# Designing an antibody Fv against a Blastocystis ferredoxin-type protein

The target is the 2Fe-2S ferredoxin-type domain-containing protein of Blastocystis hominis.

Target sequence: MAFLLRSVPLLTKRTCYSVFTRQFGVEFKLHSVADEDTIDVEADKGLTLLDVCQNEGVDVTAVCGGGGSCGSCNVILPQDLFDALPPAKEQEAELLNTVVFGRKPTSRLACCVKISEKFAGKTIEVPLPL

Starting Fv, with heavy (H:) and light (L:) chains each numbered sequentially: VH: EVQLVESGGGVVQPGRSLRLSCAASGFTFSDYLMHWVRQAPGKGPEWVAVIRGEGRNSHSADSVKGRFTISRDNSFNTLYLQMNSLGPEDTAVYYCARGLGDIGGGVSPFAFDFWGQGTLVTVSS VL: QSVLTQPPSVSGAPGQRVTISCTGSSSNLGKFGLVHWYQQLPGRAPKLLIFDNNKRASGVPDRFSGSKSGTSASLAITGLQTEDEAYYYCQSKDNERPALVFGGGTKVTVL

Nothing here is measured; every structure and outcome is a computed prediction.

## CDR-L3 and target F101

Q: L:L100 packs against target F101, while L:N95 grazes target N97, V100, F101 and R103, and H:S108 grazes target T98. Is it true that H:S108G, L:N95I and L:L100T together leave binding unaffected?

A: No, predicted binding drops sharply, and the starting design remains the baseline. No reliable pose emerges. The smaller, polar threonine may cover F101 poorly, but the three effects cannot be separated.

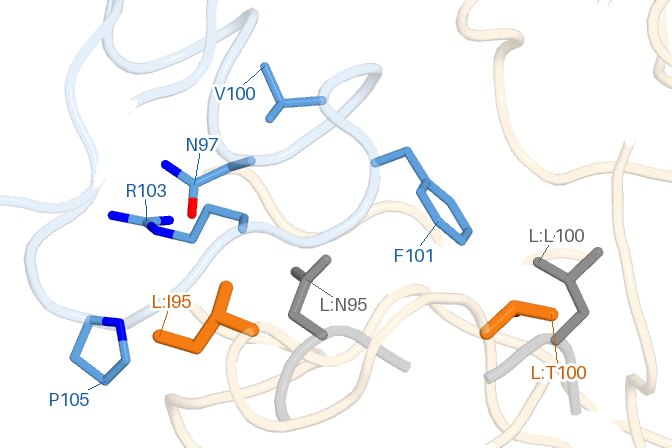
L:N95I and L:L100T beside target N97, V100, F101 and R103, with old side chains gray, new ones orange and target residues blue. Only one of the repeated predictions is pictured each time, with dashes for its possible hydrogen bonds; a bond that most other predictions lack is treated as absent in the text.

## CDR-H2 and CDR-H3

Q: H:S58 only brushes target L130. Does H:S58T strengthen binding?

A: No, predicted binding stays about the same, and the baseline stands. Threonine makes no lasting target contact, so its extra methyl group apparently goes unused.

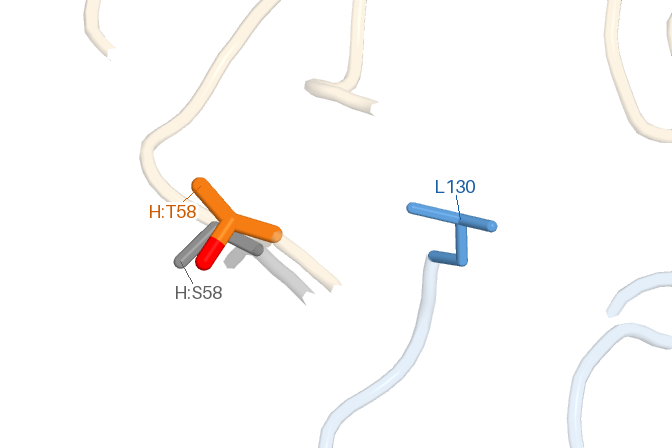
H:S58T beside target L130.

Q: H:R56 forms a salt bridge with target D59. How does binding shift, if at all, with H:R56L?

A: It hardly shifts in the prediction, so the mutation is not kept. Leucine loses the bridge and finds no replacement. The charge pair may be worth little, as is common where water competes for both partners.

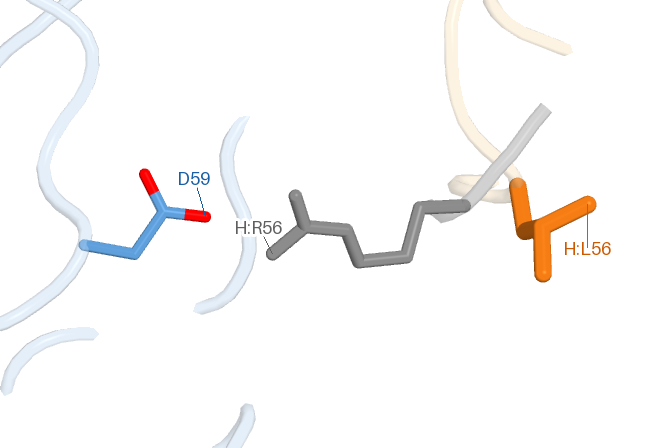
H:R56L beside target D59.

Q: H:S108 lies just within reach of target T98. How does H:S108W rate as a change to binding?

A: Most likely neutral, by prediction, and the baseline stays. Tryptophan finds no stable partner. Packing appears between H:V50 and target F101, H:V107 and target V99, and L:N95 and target N97. Meanwhile H:R52 stops packing against target T61 and H:R56 loses its bridge, so gains and losses may cancel.

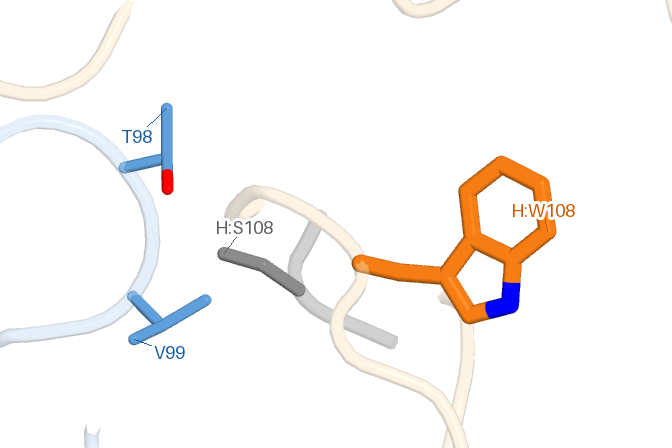
H:S108W beside target T98 and V99.

Q: Is it true that H:S108Q, replacing the same serine near target T98, leaves binding unaffected?

A: Yes, predicted binding is essentially unaffected, and serine stays. Glutamine skims target V99, and the same H:V50 and L:N95 contacts appear. Neither larger side chain seems to find a pocket here.

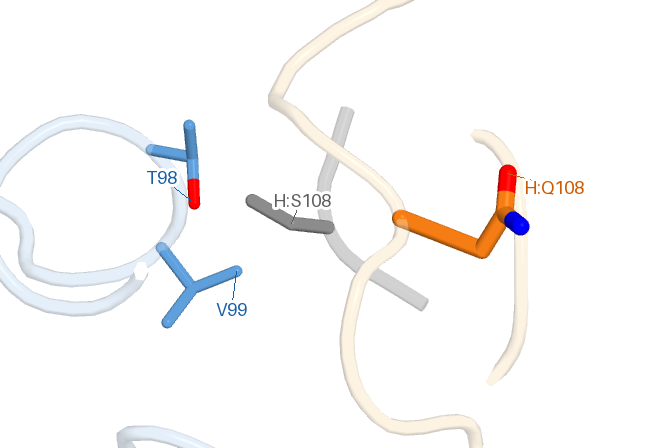
H:S108Q beside target T98 and V99.

Q: H:R56 still pairs with target D59 in the baseline. Does H:R56S strengthen binding?

A: No, modelled binding is about the same, and the baseline is unchanged. Serine holds no target contact. Since both a hydrophobic and a small polar replacement are tolerated, the bridge looks dispensable.

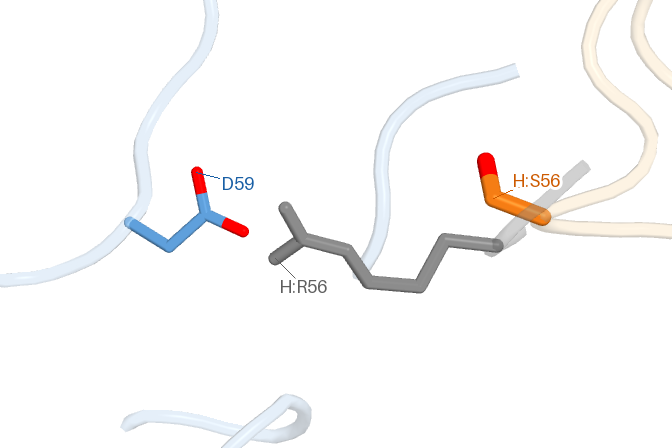
H:R56S beside target D59.

## CDR-L1 and the loops facing target F101 and L130

Q: H:G105 and H:V107 have no persistent target contacts, while L:F32 lies against target E90, A93, E94 and N97. How does binding shift with H:G105P, H:V107I and L:F32Y?

A: Predicted binding shifts upward, and this design becomes the baseline. H:P105 packs against target S69 and C70, while H:I107 stays unengaged. L:Y32 keeps the ring's contacts and adds a hydrogen bond to target E90. The H:R56 bridge and the packing of H:R52 against target T61 disappear. Proline may stiffen CDR-H3 and the tyrosine hydroxyl may help, but no single mutation can take the credit.

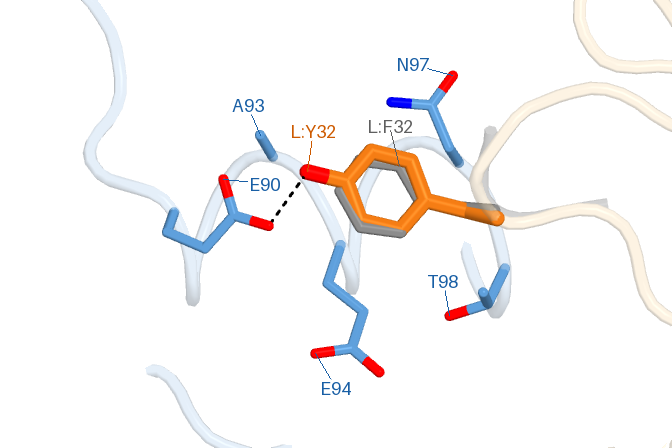
L:F32Y beside target E90, A93, E94, N97 and T98.

Q: H:R52 rests against target L130, L:R97 brushes target G102 and R103, and L:P98 packs against target F101 and G102. How does the combination of H:R52A, L:R97K and L:P98A rate?

A: Most likely harmful: predicted binding weakens, and the baseline stays. H:A52 still meets target L130, but L:K97 loses contact and L:A98 only grazes target F101. Although L:N95 gains a hydrogen bond to target N97, H:F110 comes off target L130 and L:K93 off target T98. Looser packing from the combined changes is a plausible cause.

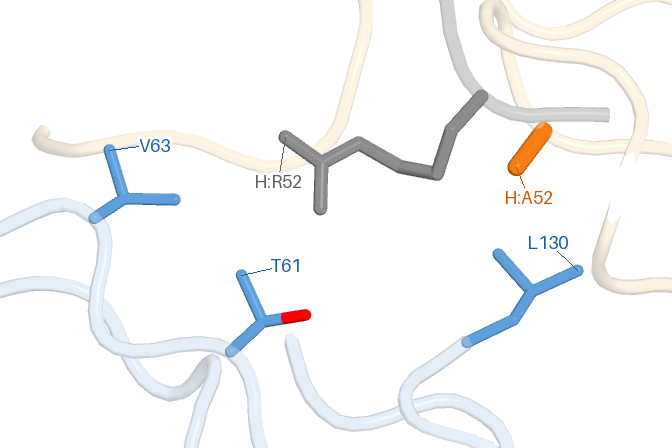
H:R52A beside target T61, V63 and L130.

Q: L:G30, in CDR-L1, has no regular contact with the target. Is it true that L:G30V leaves binding unaffected?

A: No, predicted binding rises, and the mutation joins the baseline. Valine also makes no stable contact, so it probably acts indirectly, perhaps by restricting the loop. H:S108 gains a hydrogen bond to the backbone of target T98, and L:K93 packs against target V99 and V100. These gains seem to outweigh the loss of H:N57's bond to the target P129 backbone and of L:Y32's bond and packing with target E90.

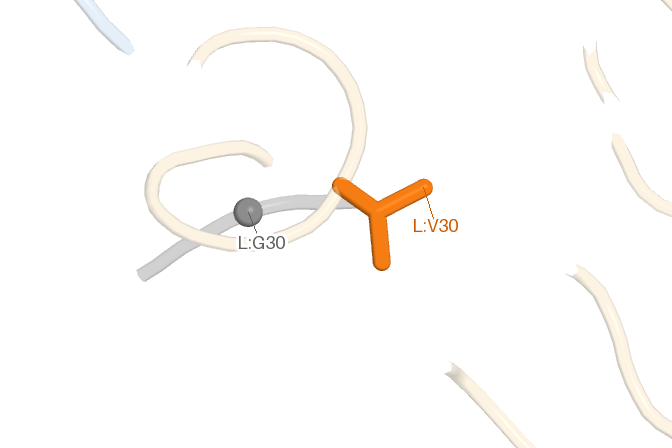
L:G30V, with no target residue near enough to draw.

Q: H:R52 now packs against target L130 and hydrogen-bonds to its backbone. H:N57 lies against target P129 and L130, and L:Y32 against target N97. Do H:R52A, H:N57Q and L:Y32D together strengthen binding?

A: No, predicted binding gets far weaker, and the design is discarded. The pose shifts: H:A52 retains only packing, H:Q57 meets target L128 and L130, and L:D32 scarcely reaches target N97 and T98. H:I107 picks up target V63 and H:F110 trades target L130 for V100, while H:H59 and H:S108 lose their bonds to the target backbone. Losing the arginine's bond, the aromatic ring or both may be responsible.

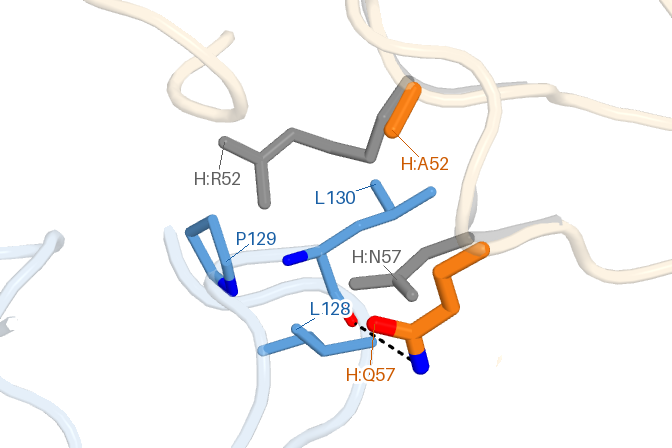
H:N57Q and H:R52A beside target L128, P129 and L130, with the old binder overlaid on the new pose.

Q: L:L29, in CDR-L1, makes no sustained target contact. How does binding shift, if at all, with L:L29S?

A: It shifts upward in the prediction, giving a new baseline. Serine is likewise unengaged, and the only contact change is that L:K93 stops packing against target F101. The contacts do not explain the gain.

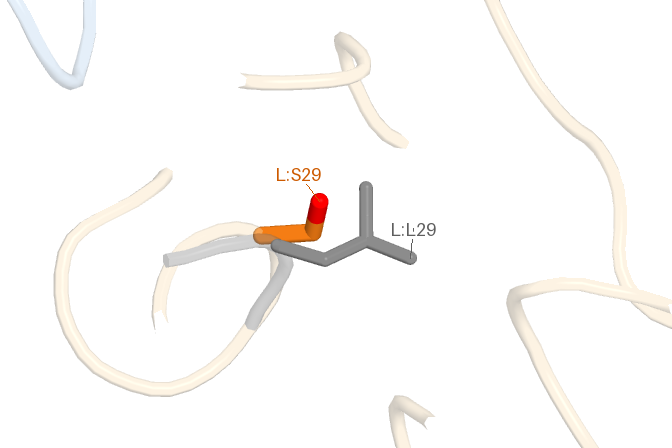
L:L29S, with no target residue near enough to draw.

Q: H:R52 holds target L130 through packing and a hydrogen bond to its backbone. How does H:R52P rate?

A: Most likely very harmful: predicted binding falls steeply, so arginine stays. Proline keeps the packing but cannot donate the bond. H:N57 regains its bond to the target P129 backbone but leaves L130, H:H59 stops packing against target L128, and H:S108 loses its bond to target T98. Both the missing donor and a distorted CDR-H2 could contribute.

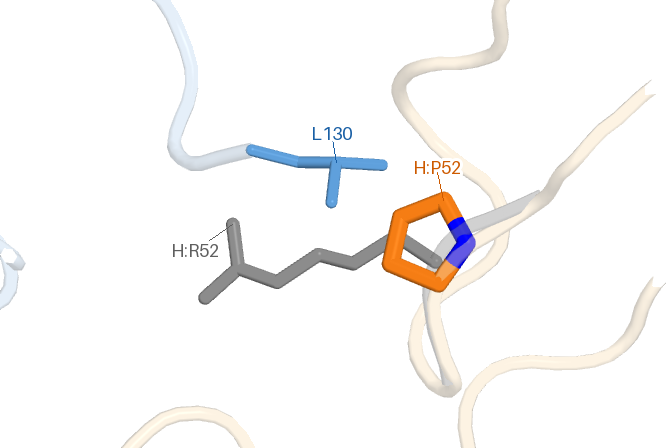
H:R52P beside target L130, with the old binder overlaid on the new pose.

Q: H:N57 sits against target P129 and L130. Is it true that H:N57Q alone leaves binding unaffected?

A: Yes, computed binding is essentially unaffected, and the baseline stands. Glutamine keeps both contacts and hydrogen-bonds to target T61, while L:E96 gains a backbone-to-backbone bond with target R103. These bonds may merely replace bonds to water. The result suggests that H:R52A, L:Y32D or both drive the loss in the earlier combination.

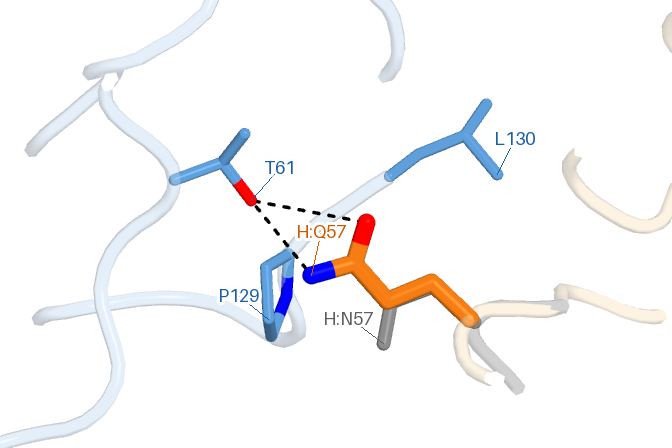
H:N57Q beside target T61, P129 and L130.

## Around target N97 to R103

Q: L:L100 packs against target F101. Does L:L100W strengthen binding?

A: No, predicted binding gets much weaker, and leucine stays. Tryptophan still touches target F101, but framework residue H:W47 no longer does. H:F110 loses target L130, and H:S108 loses its bond to target T98. The bulky ring probably crowds an already filled site.

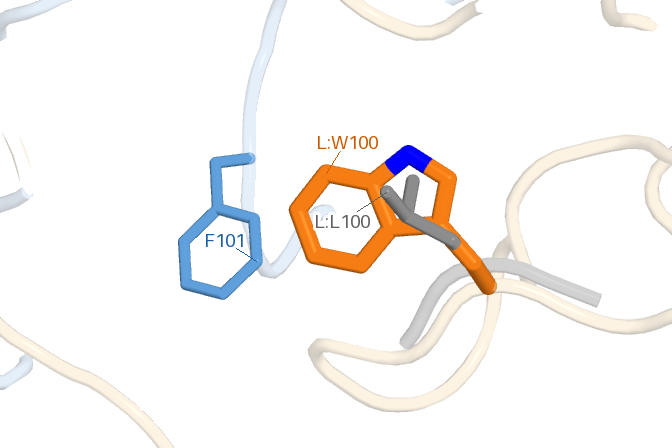
L:L100W beside target F101.

Q: H:P105 rests on target C70, H:S108 bonds to the target T98 backbone, and L:Y32 lies against target N97. How does binding shift with H:P105D, H:S108N and L:Y32R?

A: Predicted binding shifts far downward, and the baseline is retained. H:D105 loses contact, and H:N108 only skims target T98 and V99. L:R32 still meets target N97 but brings positive charge near target R103, which loses its contacts with L:N95 and L:R97. L:K93 regains target F101. Repulsion, lost proline packing and the lost serine bond may all contribute.

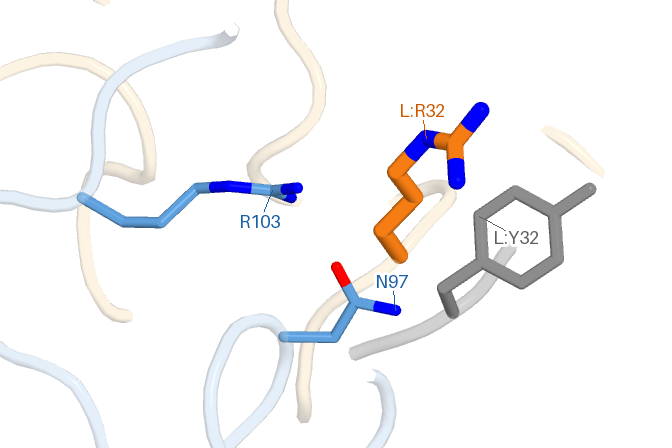
L:Y32R beside target N97 and R103.

## What the target wants from a binder

The best design carries H:G105P, H:V107I, L:L29S, L:G30V and L:F32Y. It is predicted to bind far better than the start, with a confidently modelled interface.

Final sequence: VH: EVQLVESGGGVVQPGRSLRLSCAASGFTFSDYLMHWVRQAPGKGPEWVAVIRGEGRNSHSADSVKGRFTISRDNSFNTLYLQMNSLGPEDTAVYYCARGLGDIGPGISPFAFDFWGQGTLVTVSS VL: QSVLTQPPSVSGAPGQRVTISCTGSSSNSVKYGLVHWYQQLPGRAPKLLIFDNNKRASGVPDRFSGSKSGTSASLAITGLQTEDEAYYYCQSKDNERPALVFGGGTKVTVL

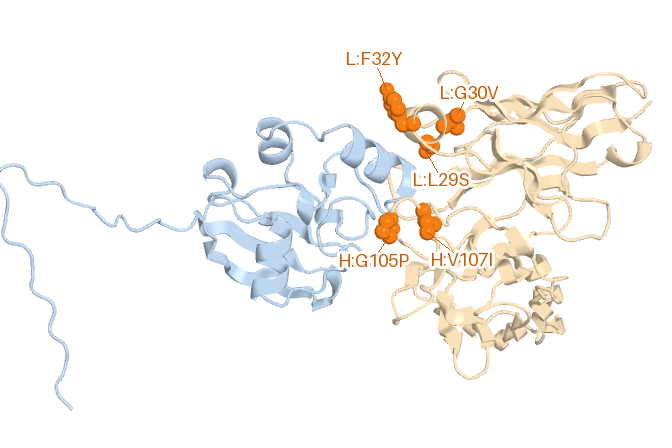
The final complex, with the target pale blue, the binder pale orange and side chains that differ from the start as orange spheres.

The predictions favor close, largely hydrophobic packing around two target residues. F101 is surrounded by H:W47, H:V50, H:H59, H:F110, L:P98 and L:L100, while L130 meets H:V50, H:R52, H:N57, H:H59, H:I103 and H:F110. They also favor polar side chains that reach the target backbone: H:R52 to L130, H:H59 to L128, H:S108 to T98 and L:K93 to V100.

H:P105 and an aromatic L:Y32 appear useful, although both are tested only in combinations. L:V30 and L:S29 each improve predicted binding without lasting contacts of their own, whereas the replacements tried at H:R56, H:N57 and H:S58 change little.

The predictions argue against proline in place of H:R52 and tryptophan in place of L:L100. Less directly, they disfavor shrinking H:R52, L:P98 or L:L100, and replacing L:Y32 or H:P105 with a charged residue.